This site poses a mixed chemical problem: hydrophobic side chains lie among acids and amides, so a binder has to cover nonpolar surface without stranding polar groups. The target is a probable nicotinate-nucleotide adenylyltransferase from Pseudoalteromonas atlantica, and the binder is a 66-residue minibinder. All structures and binding outcomes here are computed, and none is measured.

Target sequence: MNNLRPALGIFGGTFDPVHYGHTESVIVAAQQAGVQSVAMLPCHIPVHKNHAPSDSHHRLAMLKLAIEQYPQLYIDEREIHSDTPSYTIHTLRALRKEYPKHPLCFFIGMDSLHSLLSWNEWQALFDYCHFVVCCRPGTKTPLSEELKALLVERQVATNNALHNALHGKIFLADTPELDISSSEIRRRIINNLPTDDMLAPKVRRYIQTHKLYQPSTTF

Starting binder, the first working design: MNIEKLSKEDQLAYKLEELKEYYETTKRIIARWAKDQGLSEERVKRYERQNDRFYEQEVKRLKKSN

The predicted pose of the binder on its target:
């Protein structure tokens, strides 16, 4: 299988806001996976019971600012401009049709790994892509027995396996589980607490300028 | 940049410069992790060695394929 085109990375997320846990983790994980470029793919509608999402144009603007220093990262806007939410399987089917000879590496964090088996048609995802997990499992939350079995079946020890097949493998990157989340950033902003250990300066200034994530005093 | 229009020597130089920028970016990331995430010295050195090995191996691969 050495005649495949170069592997392409995909990192889907809400990015509300994008932070160092997204950008730094994917940069280092992609290096370890041998993936030279990664499409950051912001979702259309991040539905969350405890949080109303920022407008898509704000999330996109912040993402552009966050990645401008990283030539390895670029934005795929296919989902964020849609009027409906996109399931990962539908995005991967479209990407596979566009890139029939490229291995596709879908980058996920630990939270996504823990919920992978609840994703729509999750078994079929392995017919379209590899997964690259940005950190080692088991650092904070133990894996379920079902996830352990999935790793036994699909995990590869070296990145060569990601480049010799179009799909079907899991690669565990050796990166730390960063203590950074969008929800904690939003909490800190509401409480006027510092965020410079979590946010790129231009993203932090953008949030301040547009008064994002302010508390609702009339609701 | 459209690298395909460059000579083979200039294509190699461009790829090596991109690789060096990736190496330096990863060094800065590891430094920020050491400062802000409380990583042990052993973990920091492990990430630094991984980045050094990546850079050395990729330099050899690029020069061999040119």
């Amino acid at each position: 299988m050495n005649n495949l085109r170069p592997a392409l990375g995909i990192f889907g997320g809400t990015f509300d806001p994008v932070h160092y846990g997204h950008t730094e983790s994917v940069i280092v994980a992609a290096q370890q996976a041998g993936v030279q470029s990664v499409a950051m793919l912001p979702c259309h509608i991040p539905v969350h019971k405890n949080h109303a999402p920022s407008d898509s144009h704000h999330r996109l603007a912040m993402l552009k600012l966050a990645i401008e220093q990283y030539p390895q990262l670029y934005i795929d806007e296919r989902e964020i401009h849609s009027d409906t939410p996109s399931y990962t399987i539908h995005t991967l089917r479209a990407l596979r049709k566009e890139y029939p000879k490229h291995p596709l590496c879908f980058f996920i964090g630990m939270d996504s790994l823990h919920s992978l088996l609840s994703w729509n048609e999750w078994q079929a995802l392995f017919d379209y892509c590899h997964f690259v997990v940005c950190c080692r499992p088991g650092t904070k939350t133990p894996l379920s027995e079902e996830l352990k079995a999935l790793l036994v079946e699909r995990q590869v020890a070296t990145n060569n396996a990601l480049h010799n097949a179009l799909h079907g493998k899991i690669f565990l990157a050796d990166t730390p589980e960063l203590d950074i989340s969008s929800s904690e950033i939003r909490r800190r902003i509401i409480n006027n607490l510092p965020t410079d250990d979590m946010l790129a300066p231009k993203v932090r200034r953008y949030i301040q300028t547009h008064k994002l994530y302010q508390p609702s005093t009339t609701f | 940049m459209n690298i395909e229009k460059l000579s083979k020597e200039d294509q190699l130089a461009y790829k090596l410069e991109e690789l060096k920028e990736y190496y330096e970016t990863t060094k800065r990331i590891i430094a920020r992790w050491a400062k802000d995430q409380g990583l042990s010295e052993e973990r920091v050195k492990r990430y630094e060695r991984q980045n050094d090995r990546f850079y050395e191996q990729e330099v050899k691969r690029l020069k061999k394929s040119n």

## Positions 50 and 54

Binder Q50 hydrogen-bonds to target Q32 and D174, while binder F54 rests against target Q31. Is any binding benefit predicted from Q50E/F54V?

No benefit, no harm, so the working design stays. E50 loses those bonds, but new ones to target N159 and H163 form elsewhere and may compensate.

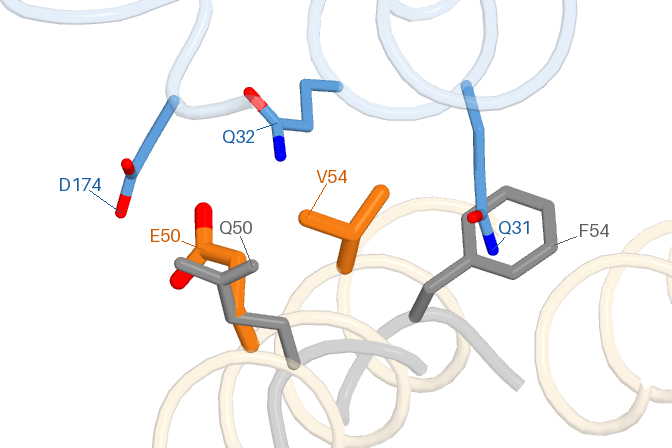
Q50E/F54V near target Q31, Q32 and D174, with old side chains gray, new ones orange and target residues blue. Here and below, any dashes link polar atoms that lie close in one sampled model; the text follows the consensus of the predictions, so the two can differ.

## Positions 22 and 54

Binder Y22 hydrogen-bonds to the backbone of target I27 and Q31, and binder F54 touches target Q31. Is Y22F/F54Y likely to strengthen binding?

Yes, the prediction improves, and this becomes the working design. F22 nestles among target I27, A30, Q31, Q36 and Q72, while Y54 hydrogen-bonds to target Q36. Broader nonpolar contact, the new bond or both could be responsible.

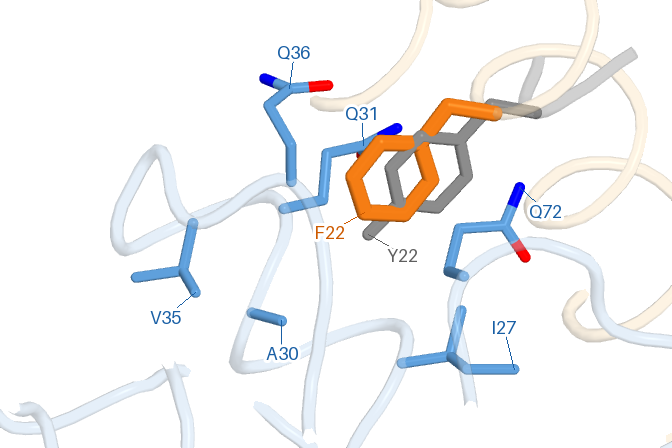
Y22F beside target I27, A30, Q31, Q36 and Q72.

## Positions 33 and 47

Binder W33 hydrogen-bonds to target E24 and covers V28, P176 and L178; binder Y47 lies along target D174 to P176. Good or bad for predicted binding: W33Y/Y47R?

Very bad. The binder shifts position, with Y33 touching only target E24 and R47 forming a salt bridge to it. Losing tryptophan's broad hydrophobic cover is a plausible cause.

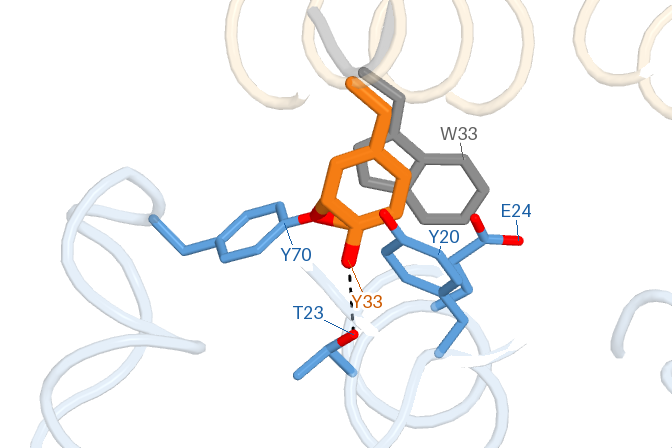
W33Y near target Y20, T23, E24 and Y70, with the old binder overlaid on the new pose.

## Positions 22 and 43

Binder F22 sits by target I27 and A30, and binder R43 grazes target P176. Would F22L/R43M tighten or loosen the modelled grip?

Loosen it greatly, leaving no reliable placement. Leucine may fill the space less well than a flat ring, though the lost arginine could also matter.

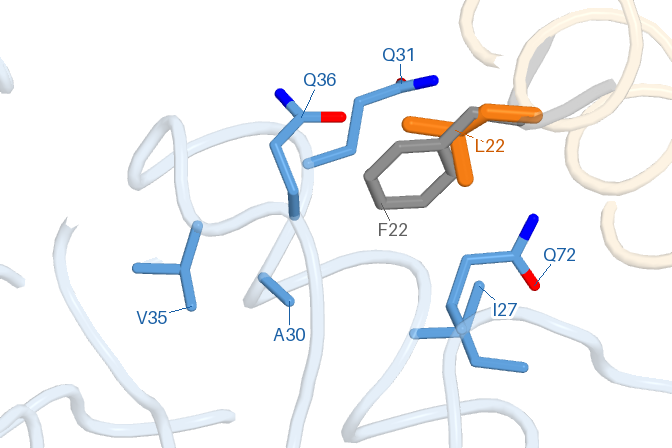
F22L near target I27, A30 and Q31, overlaid on the earlier pose.

## Positions 32 and 54

Binder R32 forms a salt bridge with target E24 and bonds to the D197 backbone; binder Y54 bonds to target Q36. Is any binding benefit predicted from R32M/Y54Q?

None. It's a severe liability, and no dependable pose emerges. Methionine cannot replace arginine's charge pairing, which may explain the loss.

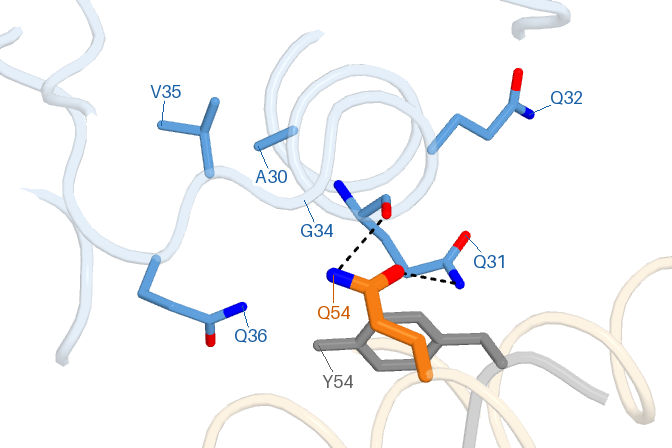
Y54Q near target Q31, Q32 and Q36.

## Positions 21 and 23

Binder E21 leans on target P71, and binder Y23 just brushes target Q31. Is E21Q/Y23N likely to strengthen binding?

No, it is predicted to be neutral. Both new side chains only skim the target, suggesting peripheral positions.

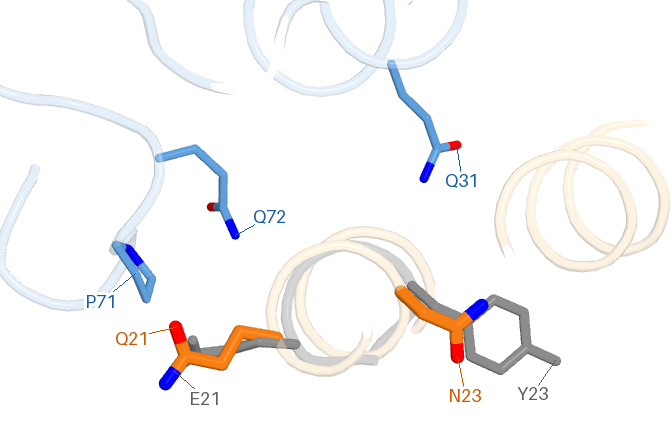
E21Q/Y23N near target Q31, P71 and Q72.

## Positions 22 and 29

Binder F22 contacts target I27 and A30, while binder I29 lies against target E24, I27, V28 and Y70. Good or bad for predicted binding: F22H/I29Y?

Very bad, with no trustworthy pose. Histidine may be too polar for its surroundings, or tyrosine too bulky.

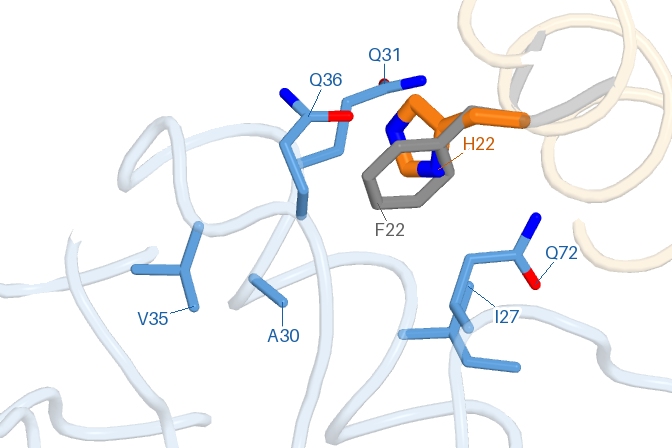
F22H near target I27, A30 and Q31, overlaid on the earlier pose.

## Positions 26 and 47

Binder T26 hydrogen-bonds to target Q31, and binder Y47 to target D174. Would T26V/Y47A tighten or loosen the modelled grip?

Tighten it, making this the working design. V26 still touches target Q31, while A47 makes no lasting contact. Binder R43 now bonds to the backbone of target D174 and pairs with its charge, and binder T25 bonds to target Q72. Removing tyrosine may give R43 room, although neither change is tested alone.

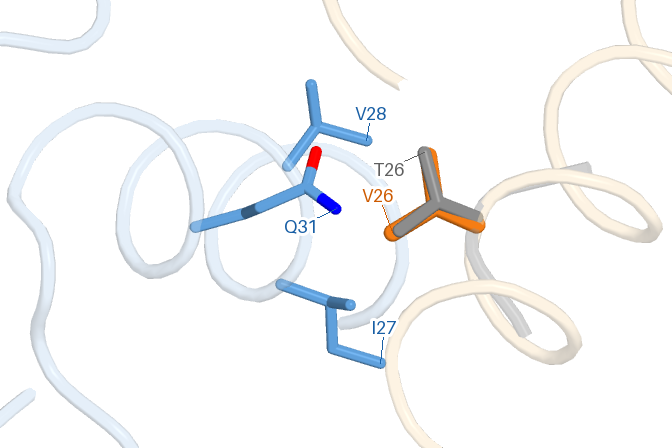
T26V beside target I27, V28 and Q31.

## Positions 21 and 46

Binder E21 touches target P71, and binder R46 forms a salt bridge with target D174. Is any binding benefit predicted from E21A/R46W?

No benefit, no harm. A21 scarcely reaches the target, while W46 hydrogen-bonds to target D174. The charge at 46 seems dispensable, perhaps because binder R43 remains.

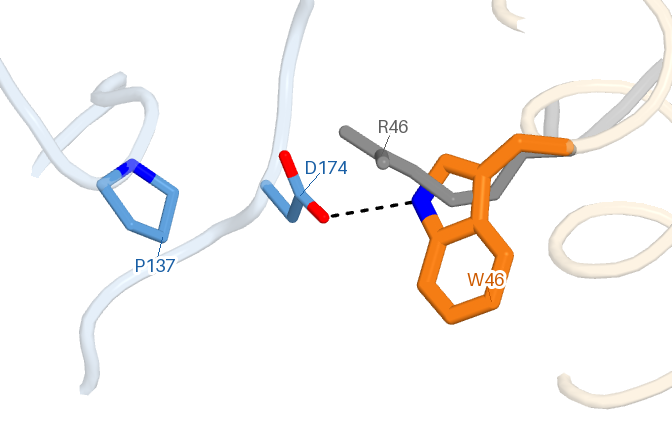
R46W near target P137 and D174.

## Positions 29 and 37

Binder I29 contacts target E24, I27 and V28; binder Q37 touches target L178 and bonds to the D197 backbone. Is I29V/Q37M likely to strengthen binding?

No, the predicted effect is about neutral. V29 reaches only target E24, while M37 meets target L178 and I180. Hydrophobic contact gained at one position may offset that lost at the other.

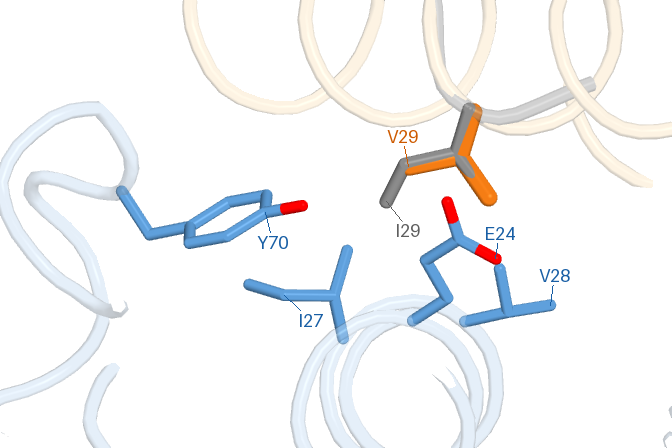
I29V near target E24, I27, V28 and Y70.

## Positions 43 and 51

Binder R43 holds target D174, and binder N51 hydrogen-bonds to target Q31. Good or bad for predicted binding: R43Y/N51H?

Very bad: the binder has no convincing placement. Tyrosine cannot supply the salt bridge, and histidine may fit poorly beside target Q31.

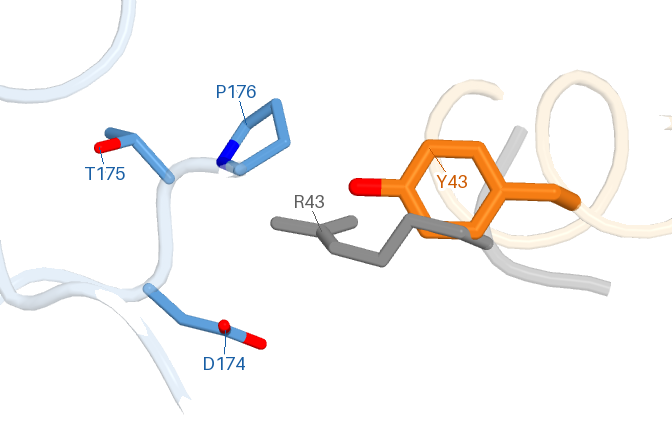
R43Y near target D174, T175 and P176, overlaid on the earlier pose.

## Positions 26 and 43

Binder V26 rests on target Q31, while binder R43 engages both the side chain and backbone of target D174. Would V26N/R43K tighten or loosen the modelled grip?

Loosen it sharply, with no reliable pose. Lysine keeps the charge but lacks arginine's forked hydrogen-bonding group. Alternatively, asparagine may suit the helix poorly at 26.

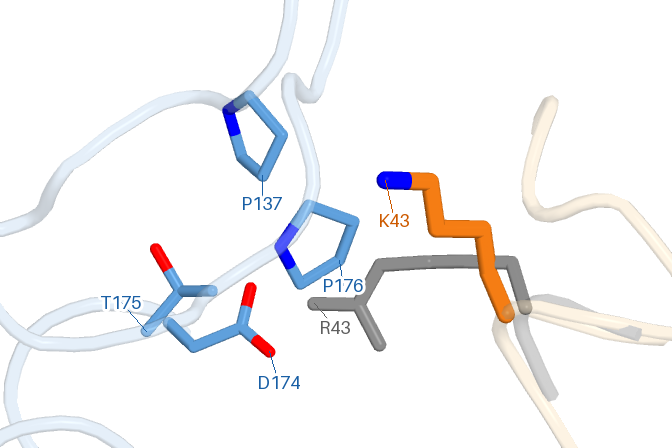
R43K near target D174, T175 and P176, overlaid on the earlier pose.

## Positions 23 and 51

Binder Y23 grazes target Q31, to which binder N51 hydrogen-bonds. Is any binding benefit predicted from Y23I/N51E?

None. It's a major liability, leaving the placement uncertain. Since position 23 tolerates asparagine, suspicion falls on the longer, charged E51.

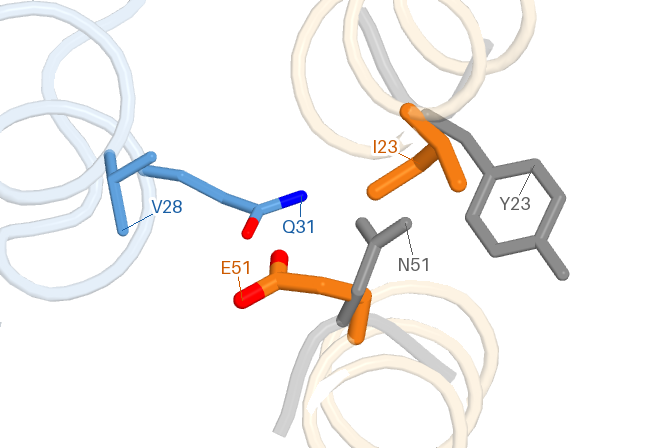
Y23I/N51E near target V28 and Q31, overlaid on the earlier pose.

## Positions 4 and 54

Binder E4 brushes target R5, and binder Y54 touches target Q31 and bonds to Q36. Is E4K/Y54D likely to strengthen binding?

No, it is probably neutral in the model. K4 has no stable contact, and D54 lies against target Q31 and Q32. Neither the ring at 54 nor its bond appears essential.

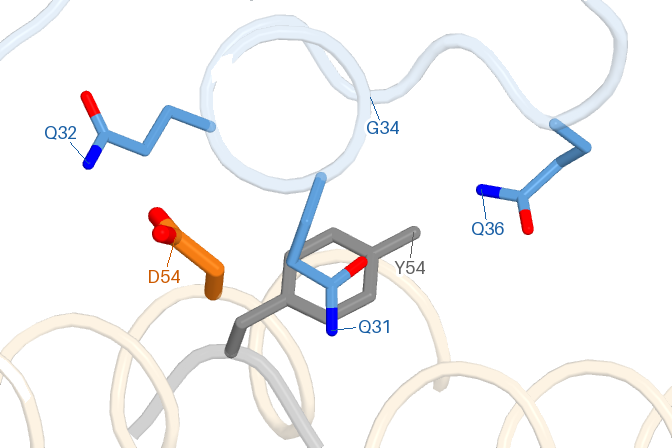
Y54D near target Q31, Q32, G34 and Q36.

## Positions 22 and 54

Binder F22 sits among target I27, A30 and Q31, and binder Y54 bonds to target Q36. Good or bad for predicted binding: F22W/Y54F?

Bad. W22 bonds to the backbone of target I27, F54 moves to target Q32, and binder T25 loses its bond to target Q72. Given the tolerance for aspartate at 54, tryptophan's bulk is the likelier cause.

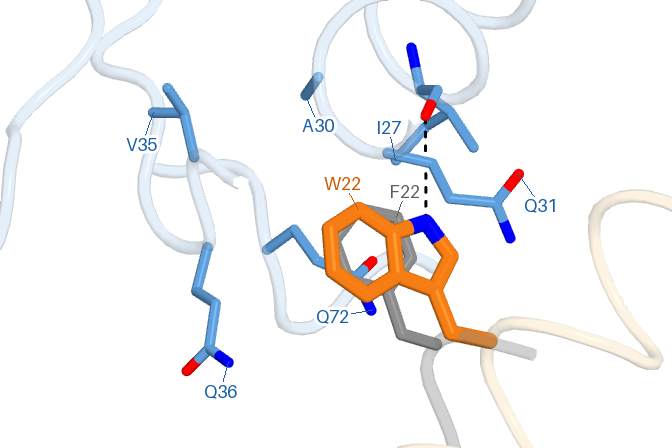
F22W beside target I27, A30, Q31, Q36 and Q72.

## Positions 32 and 43

Binder R32 pairs with target E24, and binder R43 with target D174. Would R32L/R43L tighten or loosen the modelled grip?

Loosen it drastically, and no credible pose remains. Leucine can make neither salt bridge, probably leaving these acids poorly satisfied.

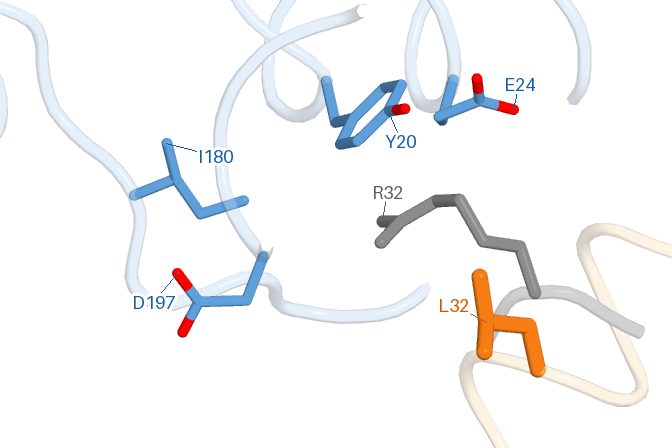
R32L near target Y20, E24, I180 and D197.

## Positions 21 and 46

Binder E21 contacts target P71, and binder R46 pairs with target D174. Is any binding benefit predicted from E21Q/R46K?

No benefit, no harm. Q21 skims target P71 and Q72, and K46 keeps the salt bridge, so lysine seems an adequate substitute here.

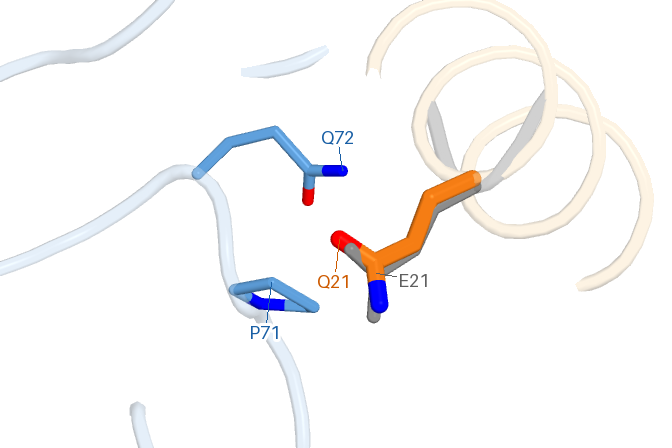
E21Q near target P71 and Q72.

## Positions 43 and 54

Binder R43 bonds to target D174, and binder Y54 to target Q36. Is R43F/Y54R likely to strengthen binding?

No, it is predicted to weaken it greatly. The binder settles differently, with F43 on target V28 and P176 and R54 paired with target E24. Losing the hold on target D174 may permit this rearrangement.

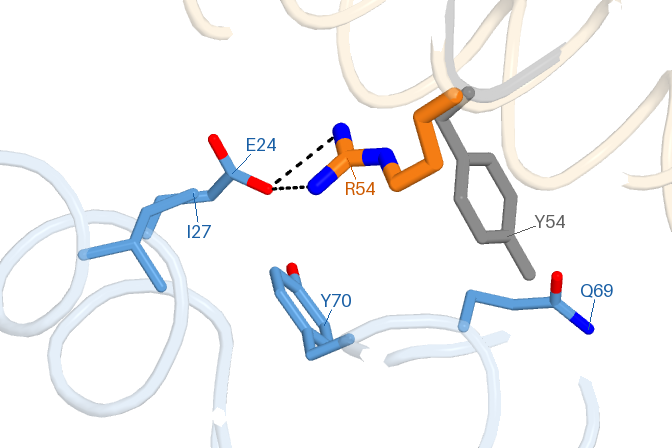
Y54R near target E24, I27, Q69 and Y70, with the old binder overlaid on the new pose.

## What this target wants

The best design carries Y22F/T26V/Y47A/F54Y. It is predicted to bind far better than the start, with a confidently modelled interface.

Final sequence: MNIEKLSKEDQLAYKLEELKEFYETVKRIIARWAKDQGLSEERVKRAERQNDRYYEQEVKRLKKSN

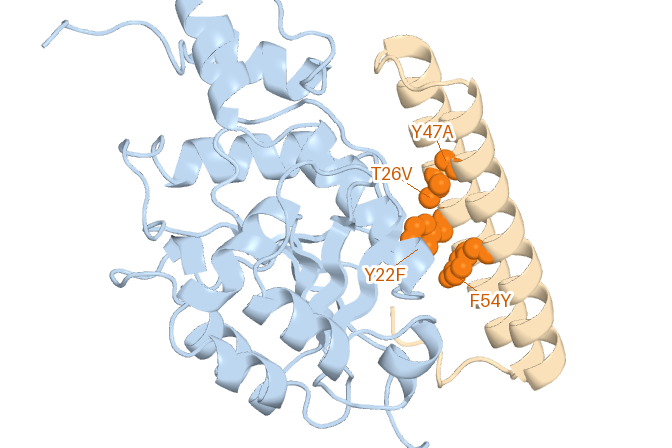
The final complex, with the target pale blue, the binder pale orange and changed side chains as orange spheres.

The predictions favor a hydrophobic center on the binder: phenylalanine at 22 against target I27 and A30, a branched aliphatic residue at 29, and tryptophan at 33 over target V28, P176 and L178. Around it they favor arginines at binder 32 and 43 for target E24 and D174, and asparagine at 51 for target Q31. Valine at 26 together with alanine at 47 also suits the site, while binder positions 21, 46 and 54 accept varied side chains.

Avoid replacing binder F22, R32, W33, R43 or N51, since every variant that does so is predicted to bind less well. Because all changes come in pairs, each position's individual importance remains an inference.